# Fitting a nanobody to a charged surface of hypoxanthine phosphoribosyltransferase

A surface rich in lysine, glutamate and aspartate poses a chemical problem: its polar groups are already satisfied by water, and a binder must compensate for the water it displaces. The site on this bacterial hypoxanthine phosphoribosyltransferase mixed such charges with a few nonpolar side chains and stretches of accessible backbone.

Target sequence: MEKFDVISDIKEVLYTKEDLDNKCSELAERISEDYDGEIVAIGILKGAIPFMIDLVRKIKNSVVIDFMDVKSYEGTTTTGEVRILKDLSIKIEGKDVLIIEDIIDTGLTLSYLIEVLKSRGAKSLNVCTLLTKPARRKKEINVKYVGFEIEDNFVIGYGMDYNERYRNLPYIGILDERIYK

Starting nanobody (VHH) sequence: QVQLVETGGGLVQPGGSLRLSCAASGFTFKYYAMGWARQVPGKGLEWVSYIDYFGKTKYQSSVKGRFTISRDNAKSTVYLQMNSLKPEDTAVYYCARANGMYLPRPRLSDVDYWGQGTQVTVSS

Folding the sequences together gives this model.
Amino acid sequence: MEKFDVISDIKEVLYTKEDLDNKCSELAERISEDYDGEIVAIGILKGAIPFMIDLVRKIKNSVVIDFMDVKSYEGTTTTGEVRILKDLSIKIEGKDVLIIEDIIDTGLTLSYLIEVLKSRGAKSLNVCTLLTKPARRKKEINVKYVGFEIEDNFVIGYGMDYNERYRNLPYIGILDERIYK
Amino acid sequence: QVQLVETGGGLVQPGGSLRLSCAASGFTFKYYAMGWARQVPGKGLEWVSYIDYFGKTKYQSSVKGRFTISRDNAKSTVYLQMNSLKPEDTAVYYCARANGMYLPRPRLSDVDYWGQGTQVTVSS
Repeated sequence: MEKFDVISDIKEVLYTKEDLDNKCSELAERISEDYDGEIVAIGILKGAIPFMIDLVRKIKNSVVIDFMDVKSYEGTTTTGEVRILKDLSIKIEGKDVLIIEDIIDTGLTLSYLIEVLKSRGAKSLNVCTLLTKPARRKKEINVKYVGFEIEDNFVIGYGMDYNERYRNLPYIGILDERIYK
Repeated sequence: QVQLVETGGGLVQPGGSLRLSCAASGFTFKYYAMGWARQVPGKGLEWVSYIDYFGKTKYQSSVKGRFTISRDNAKSTVYLQMNSLKPEDTAVYYCARANGMYLPRPRLSDVDYWGQGTQVTVSS
């Protein structure tokens, strides 16, 4: 068989397209009620792209979007320090900043990024994540907007990947262990 | 295991001062907006003040200029300095931990843990 069969790689669909749309609506309503002014939404590339776009289009406030691409230095740091591969193109001094993540598991990279963005003079800073894996947490962080809390499964779809594949799935699924073990 | 323990309440005459302390444990204190709310006799629970991750403060209009909130992240403690106290300030004061590093709009629904409360009575 020459064509890739993505569905056969999926052990279980965890969240459907409808589940994700409903969750984005719920989170956007909370964000819209909480903020009076313009929000700078910062998506963490590449996984947060679908979530961020679906989310911000439902927020009633003016939203300025930007992105960061970061890579952790696991082998060379004990603090979750990151290498910034693509930095912001806009200035965040004096701005209300909302970090948009697809999934938070250990919290190490995010906690470092929070400190970096604070040092750049953000007026305020909060985090919105679609998924969180509390069982994987190594660094406690305060995440104001959480979509779903999940067990320690290997999830893909809706921006999340394995070897850059599956990001375009309109749902979130659990990857069959045959594929990565 | 989140604990918030208030101290510093008591009886004071009008015009007097009190300093409330809230010792926090069981979480990474610096990442949370912290605050005080109060239960005035015959009225509902209301926000008094909060302090966020950045150290920025907000106050209810009736206490602004008289009350000062502060935090000591090294001691995991939030304080409320209450000056020029009035009989209307008589209430049970609760320490509050909020969901979020910053509260764009302070709401009681943002509080995910409450302390036991400490009584403040302003009477001659």

All structures and effects on binding were computed with a model, not measured. Numbering is sequential along each chain and follows no antibody scheme. Each candidate was compared with its parent, the best design up to that point, and the changes lay in the nanobody's binding loops, CDR1, CDR2 and CDR3.

## The target loop around Asn142 and the strand around Asn126

The first candidate changed binder Tyr32 to Phe in CDR1. The tyrosine had hydrogen-bonded to target Glu140 and rested against Asn142. Predicted binding was essentially unchanged, and the parent stayed. Phenylalanine kept the Asn142 contact but lacked the hydroxyl for Glu140. That glutamate also lost a hydrogen bond from binder Thr28 while gaining a salt bridge from binder Arg97, so the local exchanges may have balanced out.

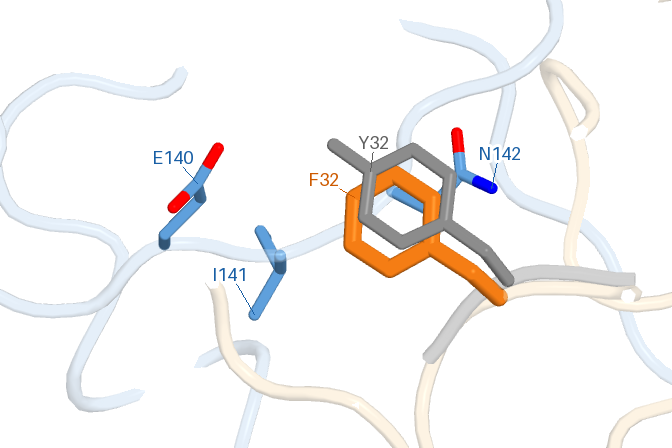
Binder Tyr32 to Phe beside target Glu140, Ile141 and Asn142, with the old side chain gray, the new one orange and target residues blue. Each close-up shows one of several predicted models, with close polar atoms joined by dashes; some don't hold up in repeat predictions, and the text doesn't count them.

In CDR3, a candidate changed Gly100 to Thr, at a position whose backbone had hydrogen-bonded to target Asn142. This was predicted to destabilize the complex severely and was dropped. No reliable bound arrangement emerged. Glycine fits tight spaces and adopts backbone angles that other residues resist, and either property could have mattered.

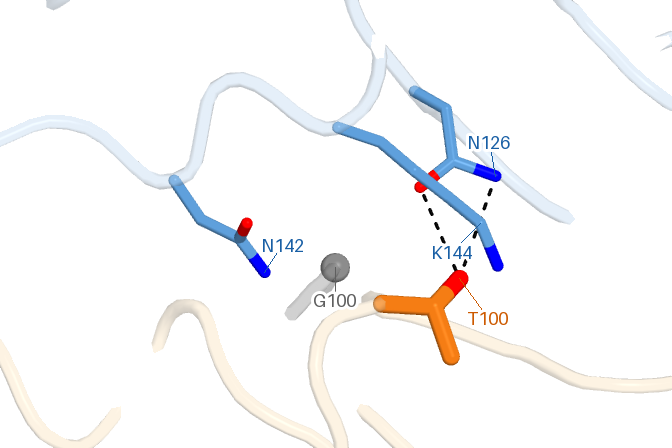
Binder Gly100 to Thr, with target Asn126, Asn142 and Lys144.

Another candidate combined Tyr53 to Met in CDR2 with Tyr102 to Phe in CDR3. Tyr53 had lain against Ile114 and Lys118 of a target helix and hydrogen-bonded to its Glu115. Tyr102 had touched target Ser124 and bonded through its backbone to Asn126. The pair was expected to reduce affinity greatly and was not kept. The binder could not be placed with confidence, and this comparison alone could not assign the loss to either change.

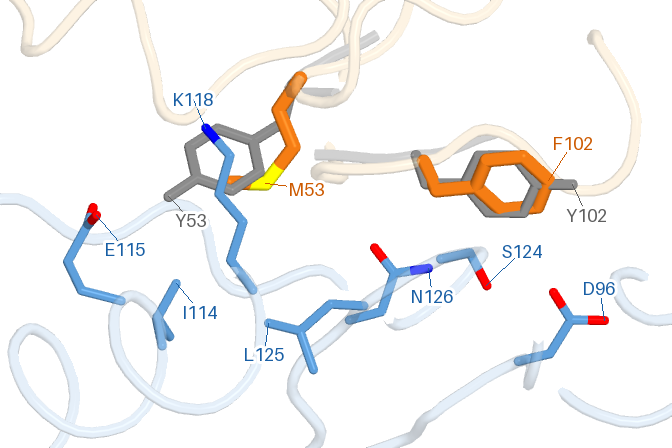
Binder Tyr53 to Met and Tyr102 to Phe, with target residues including Ile114, Glu115, Lys118, Ser124 and Asn126.

Binder Gly100 to Leu revisited the residue whose backbone bonded to target Asn142. Predicted binding was sharply reduced, so glycine remained. Again the bound geometry was uncertain. Since polar threonine and nonpolar leucine fared alike, the likely difficulty was accommodating a side chain at all.

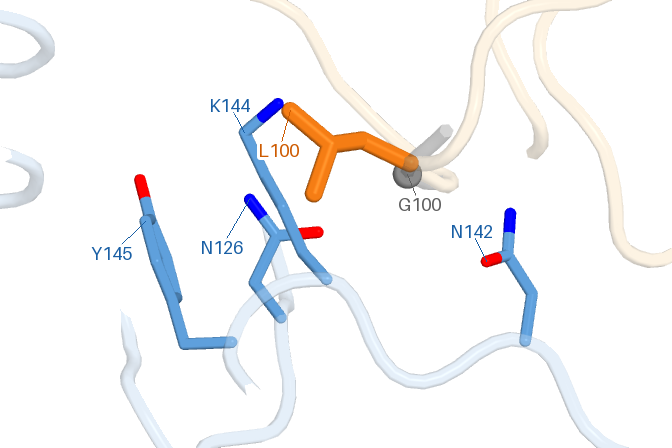
Binder Gly100 to Leu, overlaid on the parent's pose, with target Asn126, Asn142, Lys144 and Tyr145.

Next in CDR3 came Met101 to Leu. Methionine had nestled against target Ile114, Leu125 and Asn126, with its backbone bonded to Asn126. The change was expected to enhance affinity, and this candidate became the parent. Leucine kept the backbone bond and the contacts with both nonpolar residues. Nearby, the backbone of binder Ala98 gained a bond to target Asn142, and binder Pro104 met target Lys144. Being less flexible than methionine, leucine may have covered this hydrophobic patch at a smaller cost in lost motion.

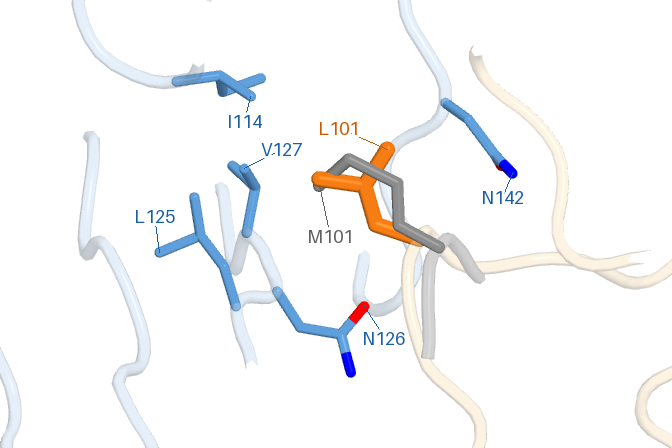
Binder Met101 to Leu among target Ile114, Leu125, Asn126, Val127 and Asn142.

## The charged residues facing CDR3

Binder Asp110 to Leu replaced a residue that had formed a salt bridge with target Lys144. A large reduction in affinity was predicted, and aspartate was retained. The model gave no dependable placement for this candidate. Leucine resembles aspartate in shape but cannot pair with a lysine's charge, which made the missing salt bridge a plausible cause.

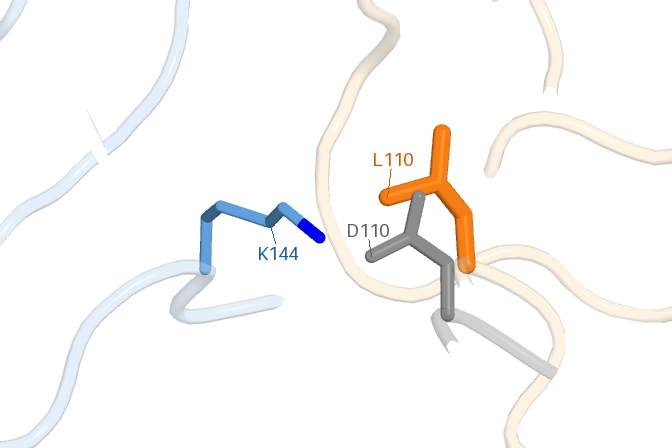
Binder Asp110 to Leu, with target Lys144.

The following candidate changed binder Arg107 to Tyr, where arginine had made a salt bridge with target Asp34. Predicted binding was reduced, and the parent stood. Tyrosine only grazed target Glu33 and Asp34. A neutral ring probably suited this acidic stretch of helix less well than a long, positive side chain.

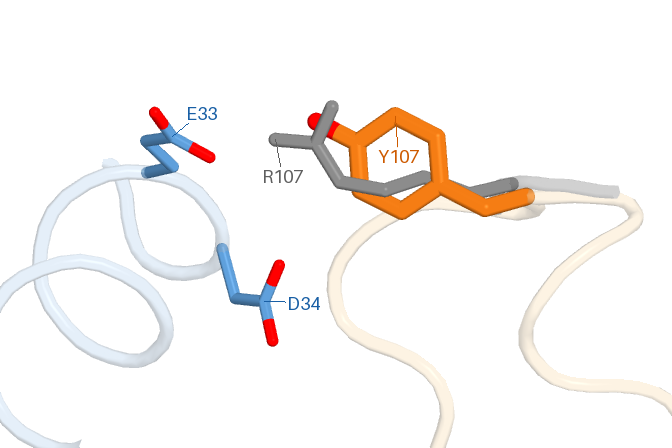
Binder Arg107 to Tyr near target Glu33 and Asp34.

## The middle of CDR3

One candidate paired Asn99 to Arg with Tyr102 to Thr. Binder Asn99 had bonded to target Lys144 through both backbone and side chain, while binder Tyr102 had touched target Ser124 and made a backbone bond to Asn126. Together the changes were predicted to stabilize the complex greatly, and both passed into the new parent.

Thr102 preserved the tyrosine's contacts and added hydrogen bonds to target Asn126 and the backbone of Leu125. Its hydroxyl, held close to the main chain, seemed well placed for this strand. Arg99 kept only the backbone bond to Lys144 and approached the like charge of target Arg30, while binder Asp110 came near target Asp34. The new contacts made threonine the easier explanation, but neither change was made alone, so the credit belonged to the pair.

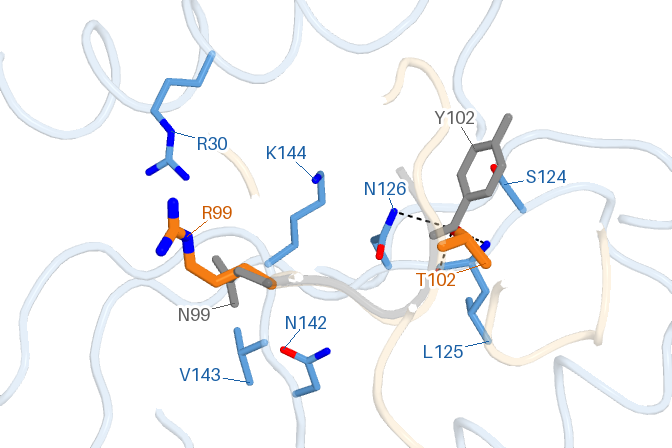
Binder Asn99 to Arg and Tyr102 to Thr, with target residues including Arg30, Ser124, Leu125, Asn126 and Lys144.

Binder Arg99 to Tyr then replaced the arginine that lay near target Arg30 and bonded through its backbone to Lys144. This was expected to reduce affinity, so arginine stayed. Tyrosine kept the backbone bond and removed the apparent repulsion, leaving the result unexplained by the contacts.

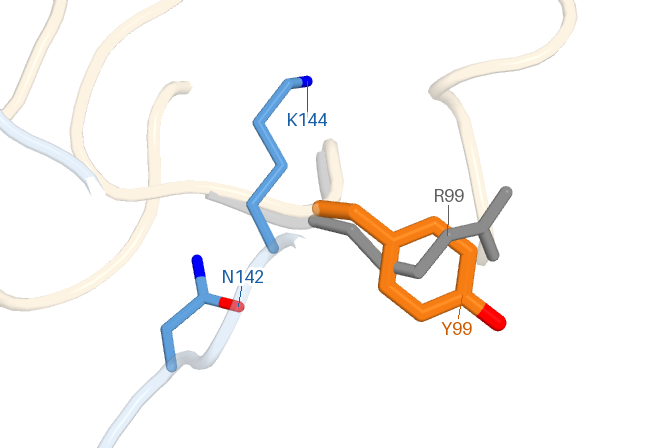
Binder Arg99 to Tyr beside target Asn142 and Lys144.

Binder Leu101 to His altered the side chain lying against target Ile114 and Leu125. Predicted binding fell steeply, and leucine was kept. Histidine still touched Ile114 and made the backbone bond to target Asn126, but it left Leu125 to contact Asn142 and bond to that residue's backbone. Binder Ala98 lost its own bond to Asn142. A polar ring apparently covered the patch less well than leucine or methionine, despite the new hydrogen bond.

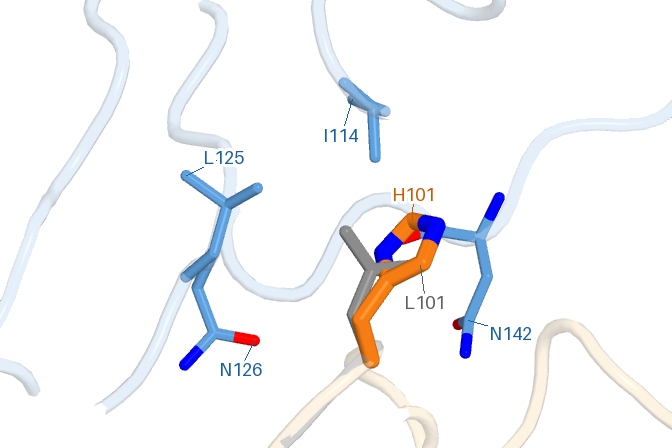
Binder Leu101 to His among target Ile114, Leu125, Asn126 and Asn142.

## The target helix around Lys118 and its neighboring loops

A further candidate joined Phe27 to Thr in CDR1 with Phe54 to Val in CDR2. Phe27 had only brushed target Glu140, whereas Phe54 had spread across target Lys118, Ala122, Lys123, Ser124 and Leu125. The combination was predicted to destabilize the complex strongly and was set aside. Thr27 gained a hydrogen bond to Glu140, but Val54 reached only Lys118, and other losses included the salt bridge from binder Lys30 to target Glu115. Reduced coverage at position 54 was a plausible cause, although its effect was not isolated.

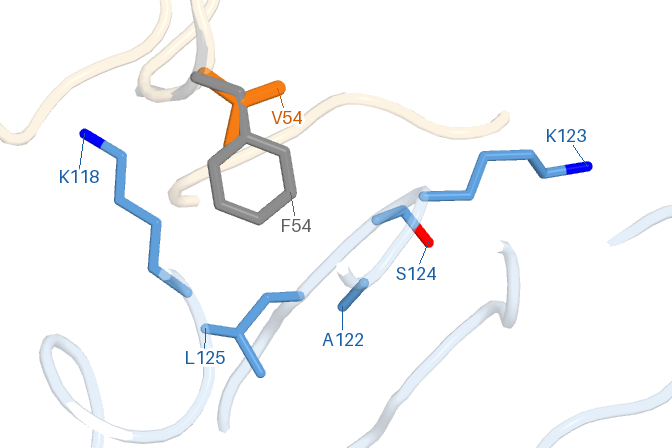
Binder Phe54 to Val, with target Lys118, Ala122, Lys123, Ser124 and Leu125.

Binder Tyr53 to Asn exchanged the ring that had leaned on target Ile114 and Lys118 and bonded to Glu115. Affinity was expected to decline, and the change was discarded. Asparagine hydrogen-bonded to Lys118 but gave up the tyrosine's contacts, and binder Lys30 lost its salt bridge. The short amide probably offered too little nonpolar surface to the helix.

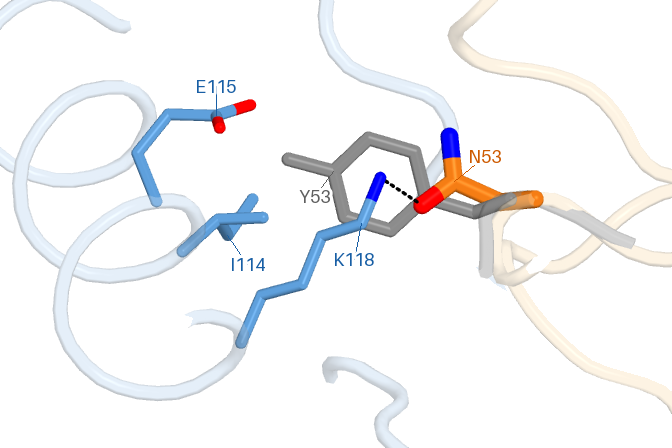
Binder Tyr53 to Asn beside target Ile114, Glu115 and Lys118.

At the adjacent binder position, Phe54 to Glu replaced the ring spanning target Lys118 and Ala122 through Leu125. Predicted binding was reduced, leaving the parent in place. Glutamate touched only Lys118 and formed no salt bridge, despite the lysines nearby. Binder Tyr53 also lost contact with target Ile114 and Glu115, and binder Lys30 with Glu115. As with valine, the loss of a broad ring seemed to leave this surface poorly covered.

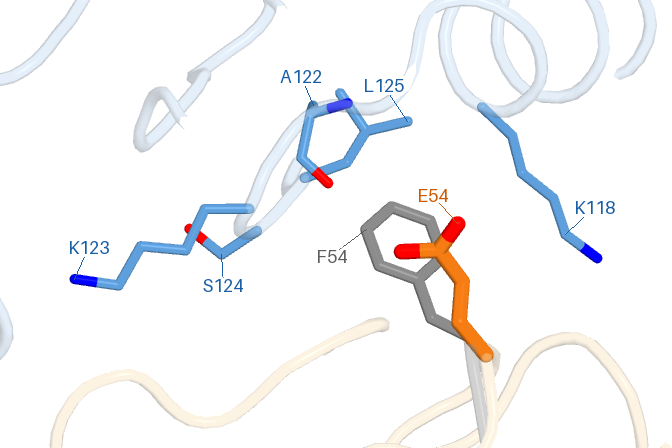
Binder Phe54 to Glu, with target Lys118, Ala122, Lys123, Ser124 and Leu125.

In CDR3, Pro104 to Arg came together with Val111 to Ile. Proline had rested on target Tyr35, and valine had made no lasting target contact. The candidate was expected to lose much affinity and was not carried forward. Arg104 still met Tyr35 and formed a salt bridge with target Asp96, but sat near the positive target Lys123. Ile111 made no stable contact, and binder Arg99 lost its backbone bond to target Lys144. Repulsion or the loss of proline's rigidity may have contributed, though an effect of Ile111 could not be excluded.

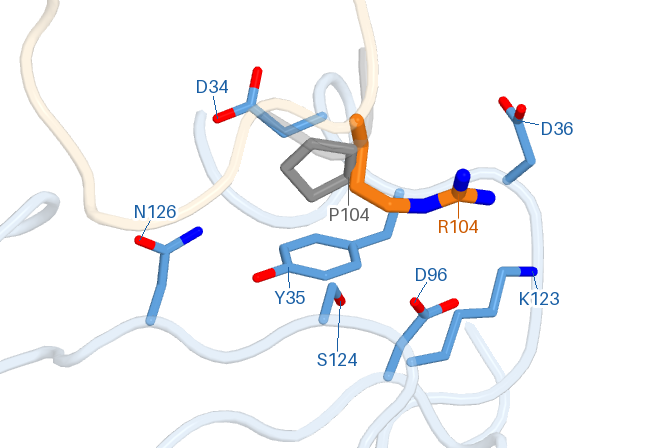
Binder Pro104 to Arg, with target residues including Tyr35, Asp96 and Lys123.

Binder Tyr53 to Met was then made alone, at the position that contacted target Ile114, Glu115 and Lys118. Predicted binding was about the same, and the parent kept tyrosine. Methionine lost the hydrogen bond to Glu115 but preserved the packing against Ile114 and Lys118. Set beside asparagine, this suggested that nonpolar contact mattered more here than hydrogen bonding. It also cast suspicion on Tyr102 to Phe in the earlier pair, although the parent had since changed.

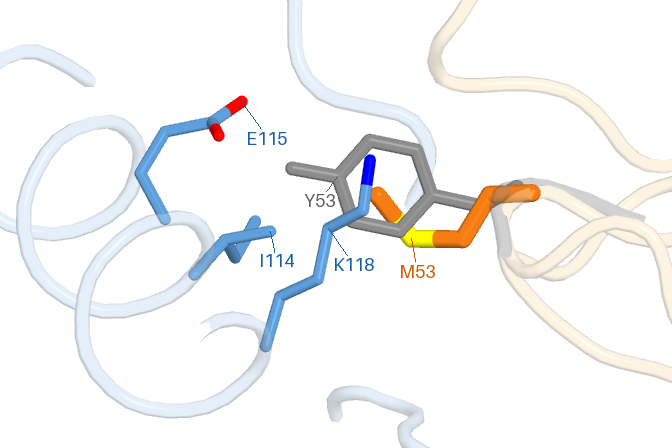
Binder Tyr53 to Met beside target Ile114, Glu115 and Lys118.

## CDR1 between the target helix and loop

Binder Lys30 to Tyr replaced the salt-bridge partner of target Glu115. The change was predicted to leave the complex about as stable as before, so lysine remained. Tyrosine lay against Glu115 and hydrogen-bonded to both it and target Lys118, which apparently made up for the lost charge pair.

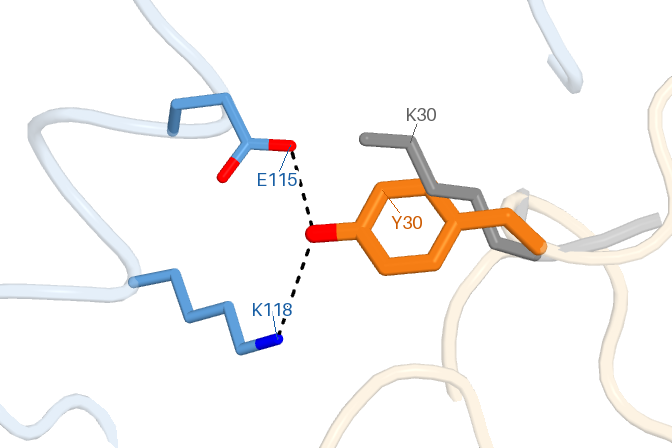
Binder Lys30 to Tyr near target Glu115 and Lys118.

Binder Tyr31 to Ile changed a residue that had touched target Lys139 and bonded through its backbone to Asn142. Predicted binding was improved, and the change was kept. Isoleucine retained the backbone bond and settled against target Glu140, Ile141 and Asn142. Its compact, branched side chain probably fitted this loop more closely, outweighing the loss of the binder's Lys30 salt bridge and Ala98 backbone bond.

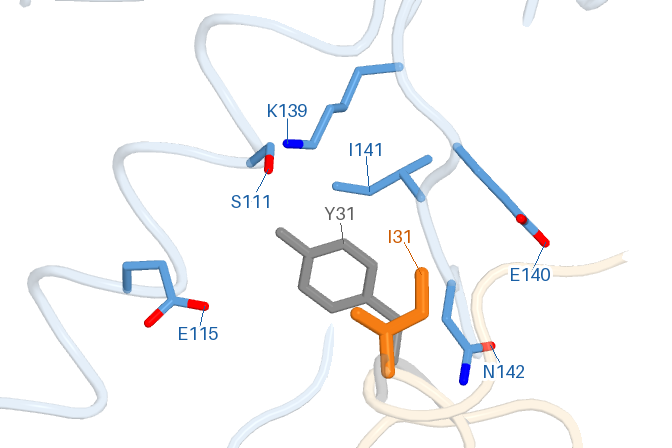
Binder Tyr31 to Ile, with target residues including Lys139, Glu140, Ile141 and Asn142.

## The interface as a whole

The best design of the series carried Tyr31 to Ile, Asn99 to Arg, Met101 to Leu and Tyr102 to Thr. Its interface was modelled with confidence, and its predicted binding was greatly improved over the start.

Final nanobody sequence: QVQLVETGGGLVQPGGSLRLSCAASGFTFKIYAMGWARQVPGKGLEWVSYIDYFGKTKYQSSVKGRFTISRDNAKSTVYLQMNSLKPEDTAVYYCARARGLTLPRPRLSDVDYWGQGTQVTVSS

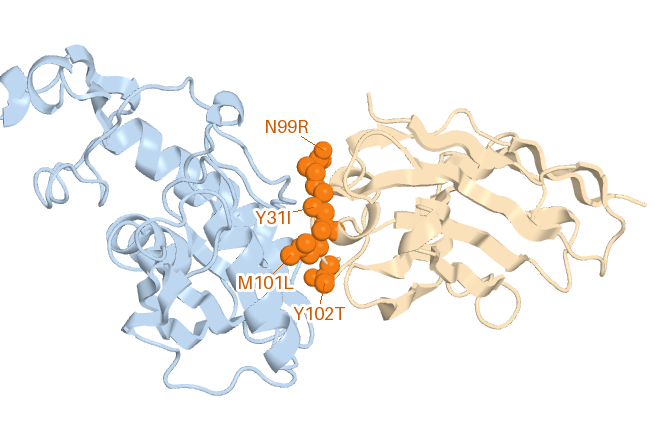
The whole final complex, with the target pale blue, the binder pale orange and the side chains that differ from the start as orange spheres.

The predictions favored a binder that combined backbone hydrogen bonds with close nonpolar packing. In CDR3, this meant Gly100 beside target Asn142, an aliphatic Leu101 on target Ile114 and Leu125, and a small, hydroxyl-bearing Thr102 along the strand. Thr102 was favored jointly with Arg99, whose role remained unexplained. Elsewhere on the binder, the preferences were a branched hydrophobe at 31, a broad ring at 54, and tyrosine or methionine at 53.

Complementary charges were favored at binder Arg107, facing target Glu33 and Asp34, and at binder Asp110, facing target Lys144. The binder's Lys30 charge and Tyr32 hydroxyl appeared replaceable. The predictions argued against larger residues at binder position 100, histidine at 101, short polar or acidic side chains at 53 and 54, and neutral replacements at 107 or 110. With less certainty, because the evidence came from paired changes, they also favored keeping proline at 104 and avoiding valine at 54 and phenylalanine at 102.